The site on this DinB-like domain-containing protein posed a mixed chemical problem. Exposed aromatic and aliphatic side chains lay among histidines, lysines and arginines, so a binder had to cover greasy surface without stranding polar groups. The starting design was a 63-residue minibinder with two helices, a connecting loop and an acidic tail. All structures and binding effects described here were computed, not measured.

Target sequence: MKKVQASSLLETLQTDTRHLLLKLARLQQLPANRLVQQPGPGRWSVAQVIEHLNTYGRYYLPKLQAAINNAGHTPTEWFVPGWLGGYFTNSMMPKPDGTIGNKMKTLKGHNPAPDIDAGKALHEFEQQEILLLQLLDKAGEVNINRIRIPISIAPFIKLKMGDVFSFIIAHHQRHFVQIENIIG

Starting binder sequence: QLTQEEVDRIVDAIVEMLKDPDNVEIDNGGKPLTEAEKRKTARRIHRGVRRMPYPGEVDDDDQ

Predicted structure:
């Protein structure tokens, strides 16, 4: 993989996260019934998409924070994206035409009851994004190319911290395209 | 929807990357993964990227 400046990667990710916070602020202005309305059978509401993102932050943010807090002052000039980290990131990104690629067919036959508190879900995601910005800032002082973070779907596999930041934010961006399609 | 051939190519690529310590670190209690375990893991990784674990189990579709 082609190396990039660590500072440039972190700055890009911070910019992306700030853009997502602006989009979130607009969602928070919508009535609660719009946020919990499912667009169709087996399709997620905005609140459900946000809660899905919250489950990733609940796993990754404490691990990122602990890894940064335990690291010495070890900044790196260069980051070399790992192939598997790139696979996660690219799989999360929407296609250039605004569609979502790499879909998996799942067996899903029921609509869950609207039992999500949309206000709480969006507030939690807001707090996660604010923490993520703080962690991205602190990450400039550690070696994001060497520090390893376990991935939630297979915790015995650890990826570079820079790759974990990258796919978390790509995952946010992918689902915000989904959210925008719901709101229409 | 991906064809089985496309899934197999993705899984093969993930298996190869699981062998590369510069890409991933494996902490399996000191035991290396067998080739069968790597393939099972690669399939789980591929599926997990697309899965929506809560609420609901259906990813967004192309509609």
């Amino acid at each position: 993989m082609k190396k990039v400046q660590a500072s440039s990667l972190l700055e890009t990710l911070q910019t992306d996260t700030r853009h997502l916070l602006l989009k979130l602020a607009r969602l928070q202005q919508l009535p609660a019934n719009r946020l919990v309305q499912q667009p169709g059978p087996g399709r997620w509401s905005v609140a459900q998409v946000i809660e899905h993102l919250n489950t990733y932050g609940r796993y990754y943010l404490p691990k990122l924070q602990a890894a940064i807090n335990n690291a010495g002052h070890t900044p790196t000039e260069w980051f070399v994206p790992g192939w598997l980290g790139g696979y996660f990131t690219n799989s999360m990104m929407p296609k250039p035409d605004g569609t979502i690629g790499n879909k998996m067919k799942t067996l899903k036959g029921h609509n869950p009851a609207p039992d999500i508190d949309a206000g709480k879900a969006l507030h939690e995601f807001e707090q996660q994004e604010i923490l993520l910005l703080q962690l991205l800032d602190k990450a400039g002082e550690v070696n994001i190319n060497r520090i390893r973070i376990p991935i939630s779907i297979a915790p015995f596999i650890k990826l570079k911290m820079g790759d974990v930041f990258s796919f978390i934010i790509a995952h946010h961006q992918r689902h915000f395209v989904q959210i925008e399609n719901i709101i229409g | 929807q991906l064809t089985q051939e496309e899934v197999d190519r993705i899984v093969d690529a993930i298996v190869e990357m699981l062998k590369d310590p510069d890409n991933v670190e494996i902490d399996n209690g000191g035991k290396p993964l067998t080739e069968a375990e790597k393939r099972k893991t690669a399939r789980r990784i591929h599926r997990g990227v697309r899965r929506m674990p809560y609420p609901g189990e259906v990813d967004d579709d192309d509609q």

## Design 1: Tyr54Phe

Tyr54Phe, in the binder's tail, left computed binding about the same. Tyrosine had only grazed the target's Trp44, Gln48 and His52, whereas phenylalanine, lacking the hydroxyl, settled against Trp44 and His52 as the binder shifted. The closer fit brought no clear benefit, and the starting design remained the running best.

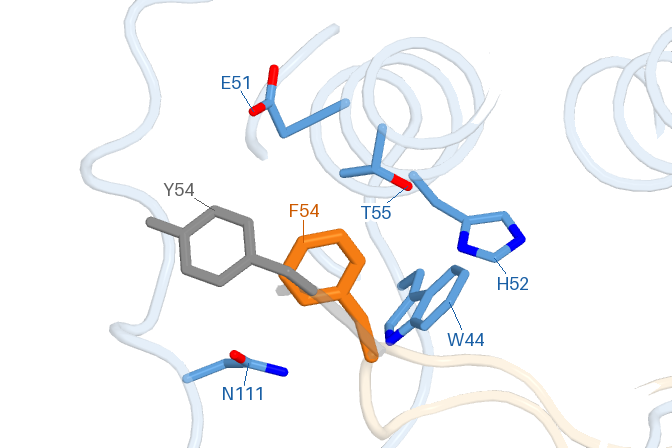
Tyr54Phe near target Trp44 and His52, with the old side chain in gray, the new one in orange and target residues in blue. Each close-up shows one of several predicted models, with close polar atoms joined by dashes; the text goes by what most predictions agree on, which may be fewer bonds.

## Design 2: Met52Trp

With Met52Trp in the binder's second helix, computed binding held roughly steady. Methionine had lightly touched target Trp44, His52 and His175. The variant could not be placed reliably, so whether the larger ring reached them was unclear, and it was set aside.

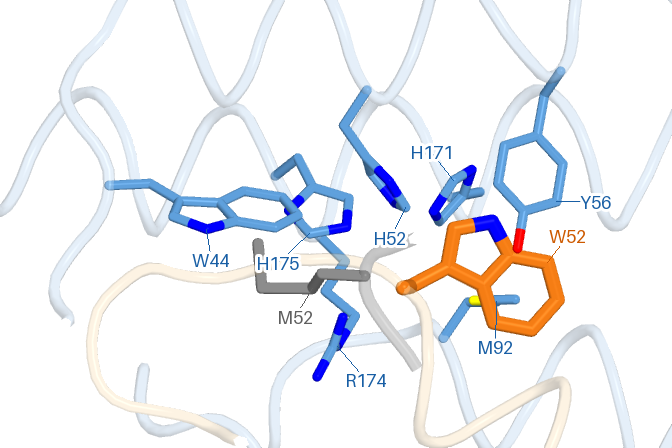
Met52Trp laid onto the earlier design's pose, near target Trp44, His52 and His175.

## Design 3: Asn23Met

Asn23Met, in the binder's connecting loop, sent computed binding down and was dropped. Asparagine had rested against target Gly82 and Trp83 and hydrogen-bonded to the Trp83 backbone. Methionine is poorly suited to such a bond, a plausible reason for the decline, though the variant's position on the target was uncertain.

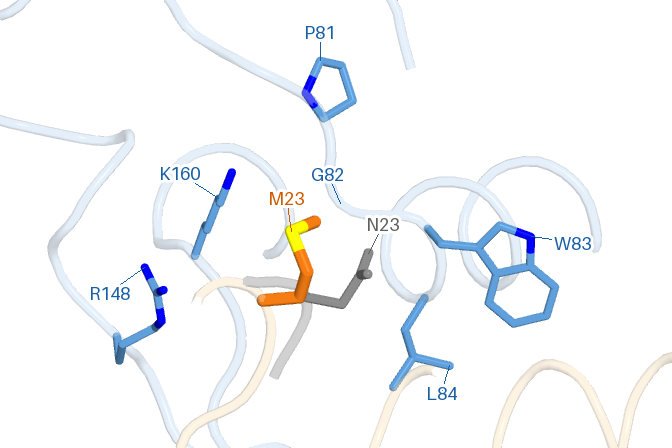
Asn23Met beside target Gly82, Trp83 and Leu84.

## Design 4: Ala13Leu

Ala13Leu, in the binder's first helix, made little difference to computed binding and was not kept. Both side chains lay against target Trp83, while neighboring binder Ile14 lost contact with target Leu84. Any benefit from the extra hydrophobic bulk may have been offset next door.

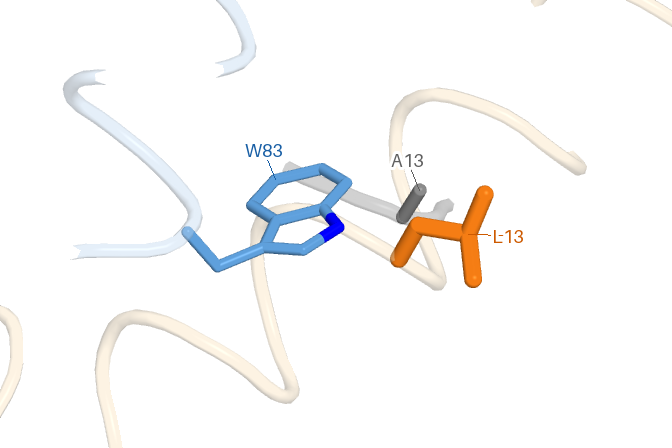
Ala13Leu beside target Trp83.

## Design 5: Arg44Met

After Arg44Met in the binder's second helix, computed binding stayed about level, and arginine was retained. It had only skimmed target Ile153, Ala154 and Phe156. An uncharged side chain might suit that nonpolar patch, but no dependable structure showed methionine using it.

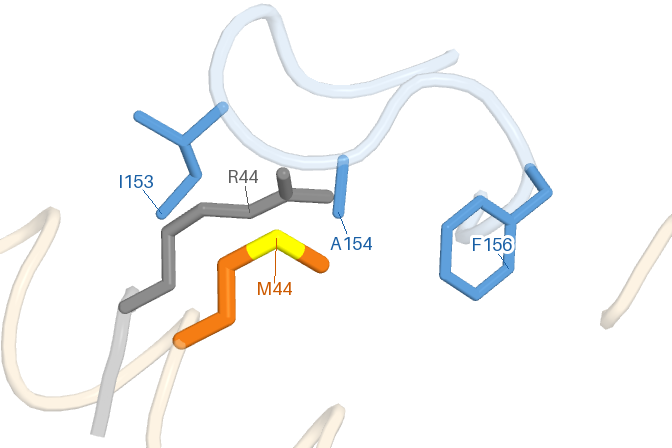
Arg44Met near target Ile153, Ala154 and Phe156.

## Design 6: Asp60Ile

The tail substitution Asp60Ile left computed binding essentially unchanged and was not adopted. Aspartate had no consistent partner on the target, so there was probably little to lose with its charge. Where the isoleucine variant sat remained uncertain.

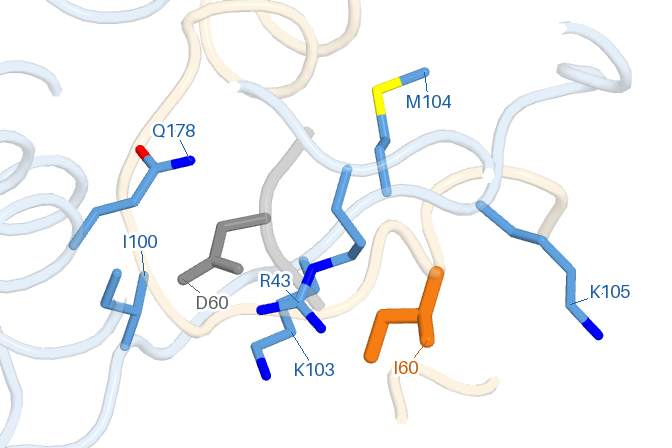
Asp60Ile laid onto the earlier design's pose, near target Arg43, Lys103 and Lys105.

## Design 7: Asp61Gln

Asp61Gln, one step further along the tail, scarcely moved computed binding. Aspartate had made no lasting contact, and the neutral glutamine merely brushed target Lys105. Elsewhere, the backbone of binder Asp22 gained a hydrogen bond to target Arg148, but the running best stood.

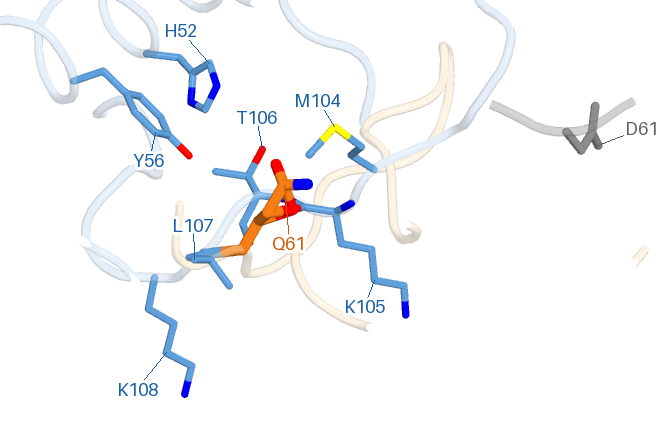
Asp61Gln near target Lys105 and Thr106, with the old binder laid onto the new pose.

## Design 8: Gln1Leu

With Gln1Leu at the binder's N-terminus, computed binding was much as before. Glutamine had not steadily engaged the target, and the variant gave no trustworthy pose in which to look for a leucine contact. The substitution was left behind.

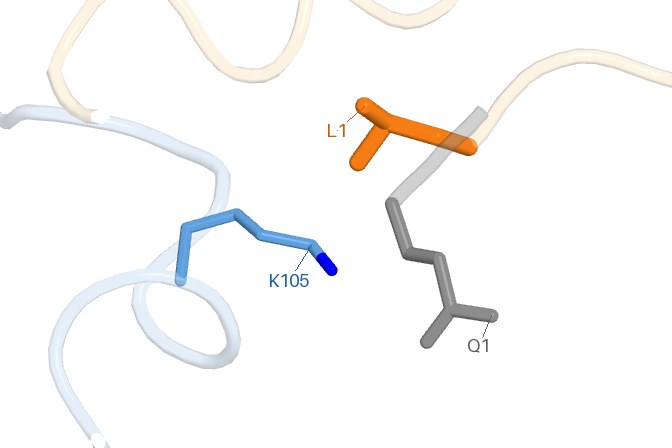
Gln1Leu with target Lys105.

## Design 9: Gly56Leu

Gly56Leu, in the binder's tail, made computed binding go up, and this design became the running best. Glycine had made no stable contact, whereas leucine leaned on target Arg43, whose side chain offers a hydrocarbon stretch as well as a charge.

The binder also shifted. Its Ile26 met target Ile157, while its Met52 reached target Phe88 and formed a hydrogen bond from its backbone to target His52. The gain may have come from the leucine contact, a less flexible tail or this wider reseating.

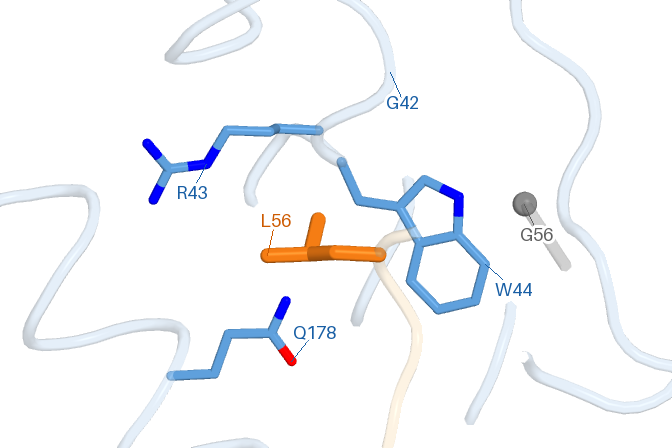
Gly56Leu near target Arg43 and Trp44, with the old binder laid onto the new pose.

## Design 10: Ile14Arg

When Ile14Arg was added to the Gly56Leu design, computed binding went down sharply. From the binder's first helix, isoleucine had nestled against target Trp83, Leu84 and Tyr87. A long, charged side chain probably suited this hydrophobic patch poorly, although the new arrangement could not be modelled with confidence. Isoleucine stayed.

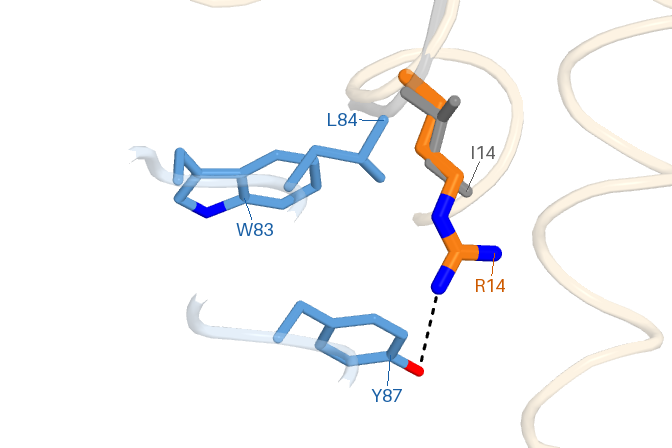
Ile14Arg beside target Trp83, Leu84 and Tyr87.

## Design 11: Pro21Arg

Pro21Arg, in the connecting loop, brought computed binding down and was discarded. Both residues made only glancing contact with target Arg148. Further away, binder Arg50, Arg51 and Asp59 lost their respective contacts with target Met104, Thr106 and Lys105. The local contacts did not explain the decline, though losing proline's rigidity may have contributed.

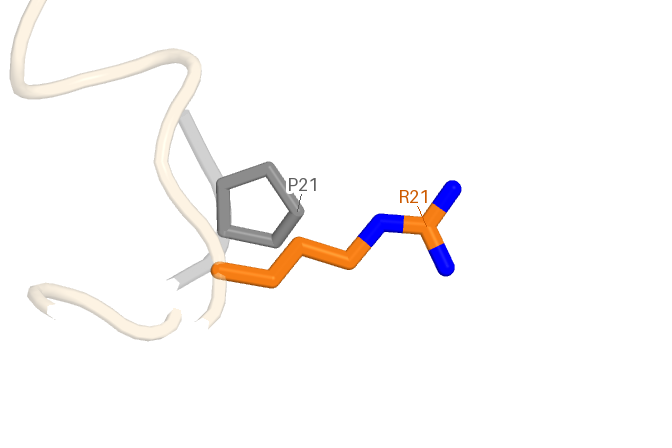
Pro21Arg, with no target residue close enough to be drawn.

## Design 12: Ile14Asp

Ile14Asp drove computed binding far down and was not carried forward. In place of isoleucine's fit against target Trp83, Leu84 and Tyr87, there was no reliable pose. Since both a long positive and a short negative side chain fared badly, the likely requirement here was nonpolar character.

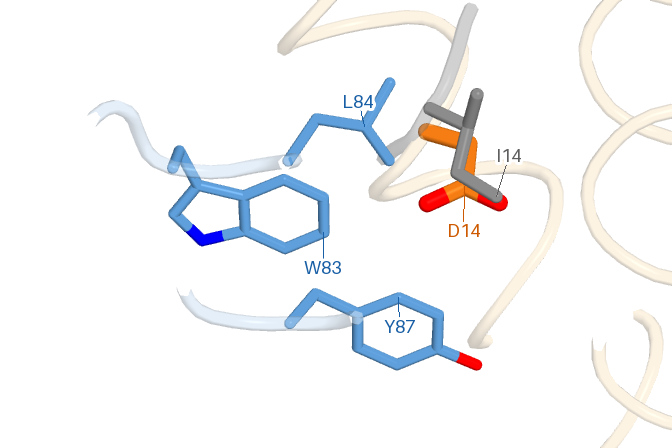
Ile14Asp beside target Trp83, Leu84 and Tyr87.

## Design 13: Pro53Ala

With Pro53Ala at the end of the binder's second helix, computed binding went up, and the substitution joined Gly56Leu in the running best. Alanine kept proline's contacts with target Met92 and Arg174, including the hydrogen bond from its backbone to Arg174.

The differences lay nearby. Binder Pro55 met target His52 and binder Leu56 met target Thr106, while binder Arg50 and Arg51 gave up contacts along target Met104 to Thr106. Alanine suits a helix better than proline and may have let the helix end and tail settle more favorably.

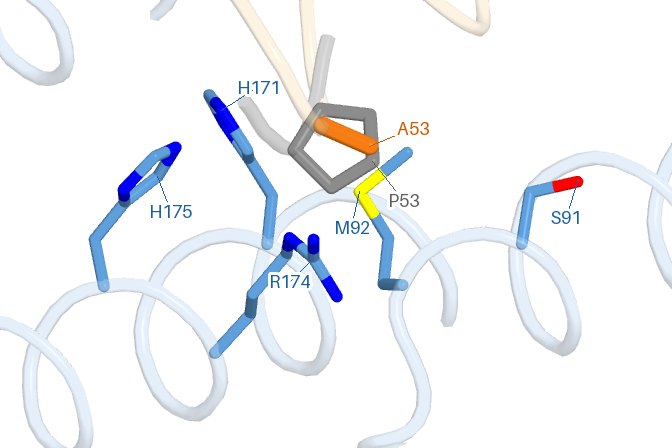
Pro53Ala near target Met92 and Arg174.

## Design 14: Leu18Arg

Leu18Arg, in the binder's first helix, took computed binding steeply down and was rejected. Leucine had been only marginally in touch with target Ile157, too little to explain so large a loss, and the variant's placement was unresolved. Leucine may have supported the binder's own fold, or a charge may have been costly beside this nonpolar surface.

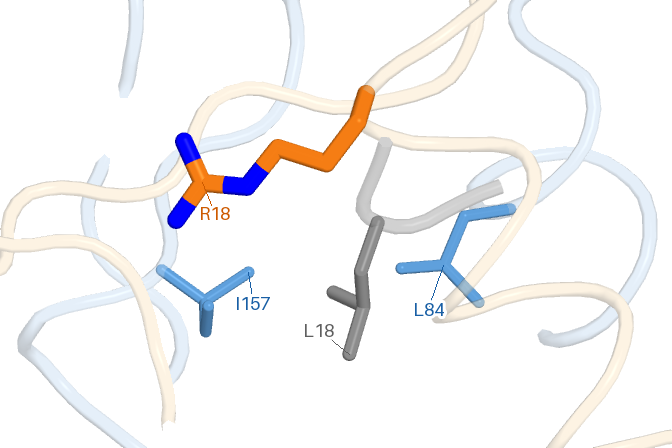
Leu18Arg laid onto the earlier design's pose, near target Leu84 and Ile157.

## Design 15: Asn23Ser

After Asn23Ser in the connecting loop, computed binding went up by a large margin, giving a new running best. Like asparagine in the preceding running best, serine sat against target Gly82 and Trp83 and hydrogen-bonded to the backbone of Trp83 and Leu84.

Around it, binder Met17 gained contacts with target Leu84 and Tyr87, and binder Asp22 formed a salt bridge with target Lys160. Binder Ala13 lost target Trp83, and binder Ile14 lost both Trp83 and Leu84. Serine's shorter reach may have allowed this repacking while preserving hydrogen bonding that methionine could not readily supply.

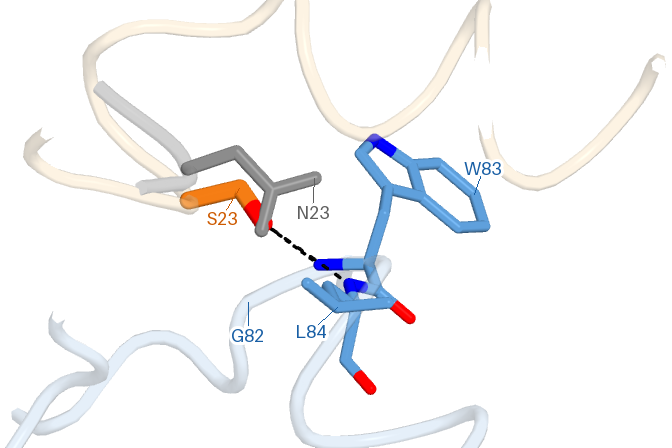
Asn23Ser beside target Gly82, Trp83 and Leu84.

## The final design and the target's preferences

The best design overall carried Asn23Ser/Pro53Ala/Gly56Leu. Its computed binding was far above that of the starting design, and its interface was predicted with confidence.

Final binder sequence: QLTQEEVDRIVDAIVEMLKDPDSVEIDNGGKPLTEAEKRKTARRIHRGVRRMAYPLEVDDDDQ

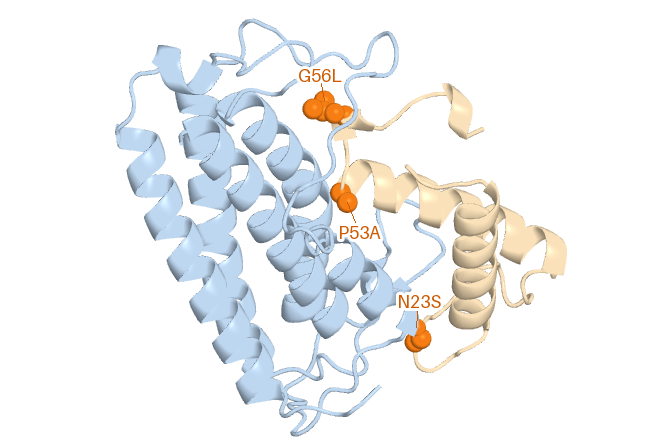
The final complex, with the target in pale blue, the binder in pale orange and side chains that differ from the start as orange spheres.

The predictions favored nonpolar cover for target Trp83, Leu84, Tyr87 and Phe88, supplied by binder Ile10, Ile14, Met17, Val24, Ile45 and Val49. Beside that patch, they favored a small hydrogen-bonding side chain at binder position 23, with serine the best of those tried. Binder Glu25 and Asp27 paired backbone to backbone with target Lys158 and Phe156, and the backbone of binder Met52 engaged target His52, His171 and His175. Near those histidines, alanine was preferred to proline at binder position 53, and leucine to glycine at 56, where it lay against target Arg43 and Trp44.

On the binder, the predictions argued against either charge at position 14, arginine at 18 or 21, and methionine at 23. Greasier or bulkier side chains at 1, 13, 44, 52, 54 and 60 brought no clear computed gain, so added hydrophobicity was favored only in particular places.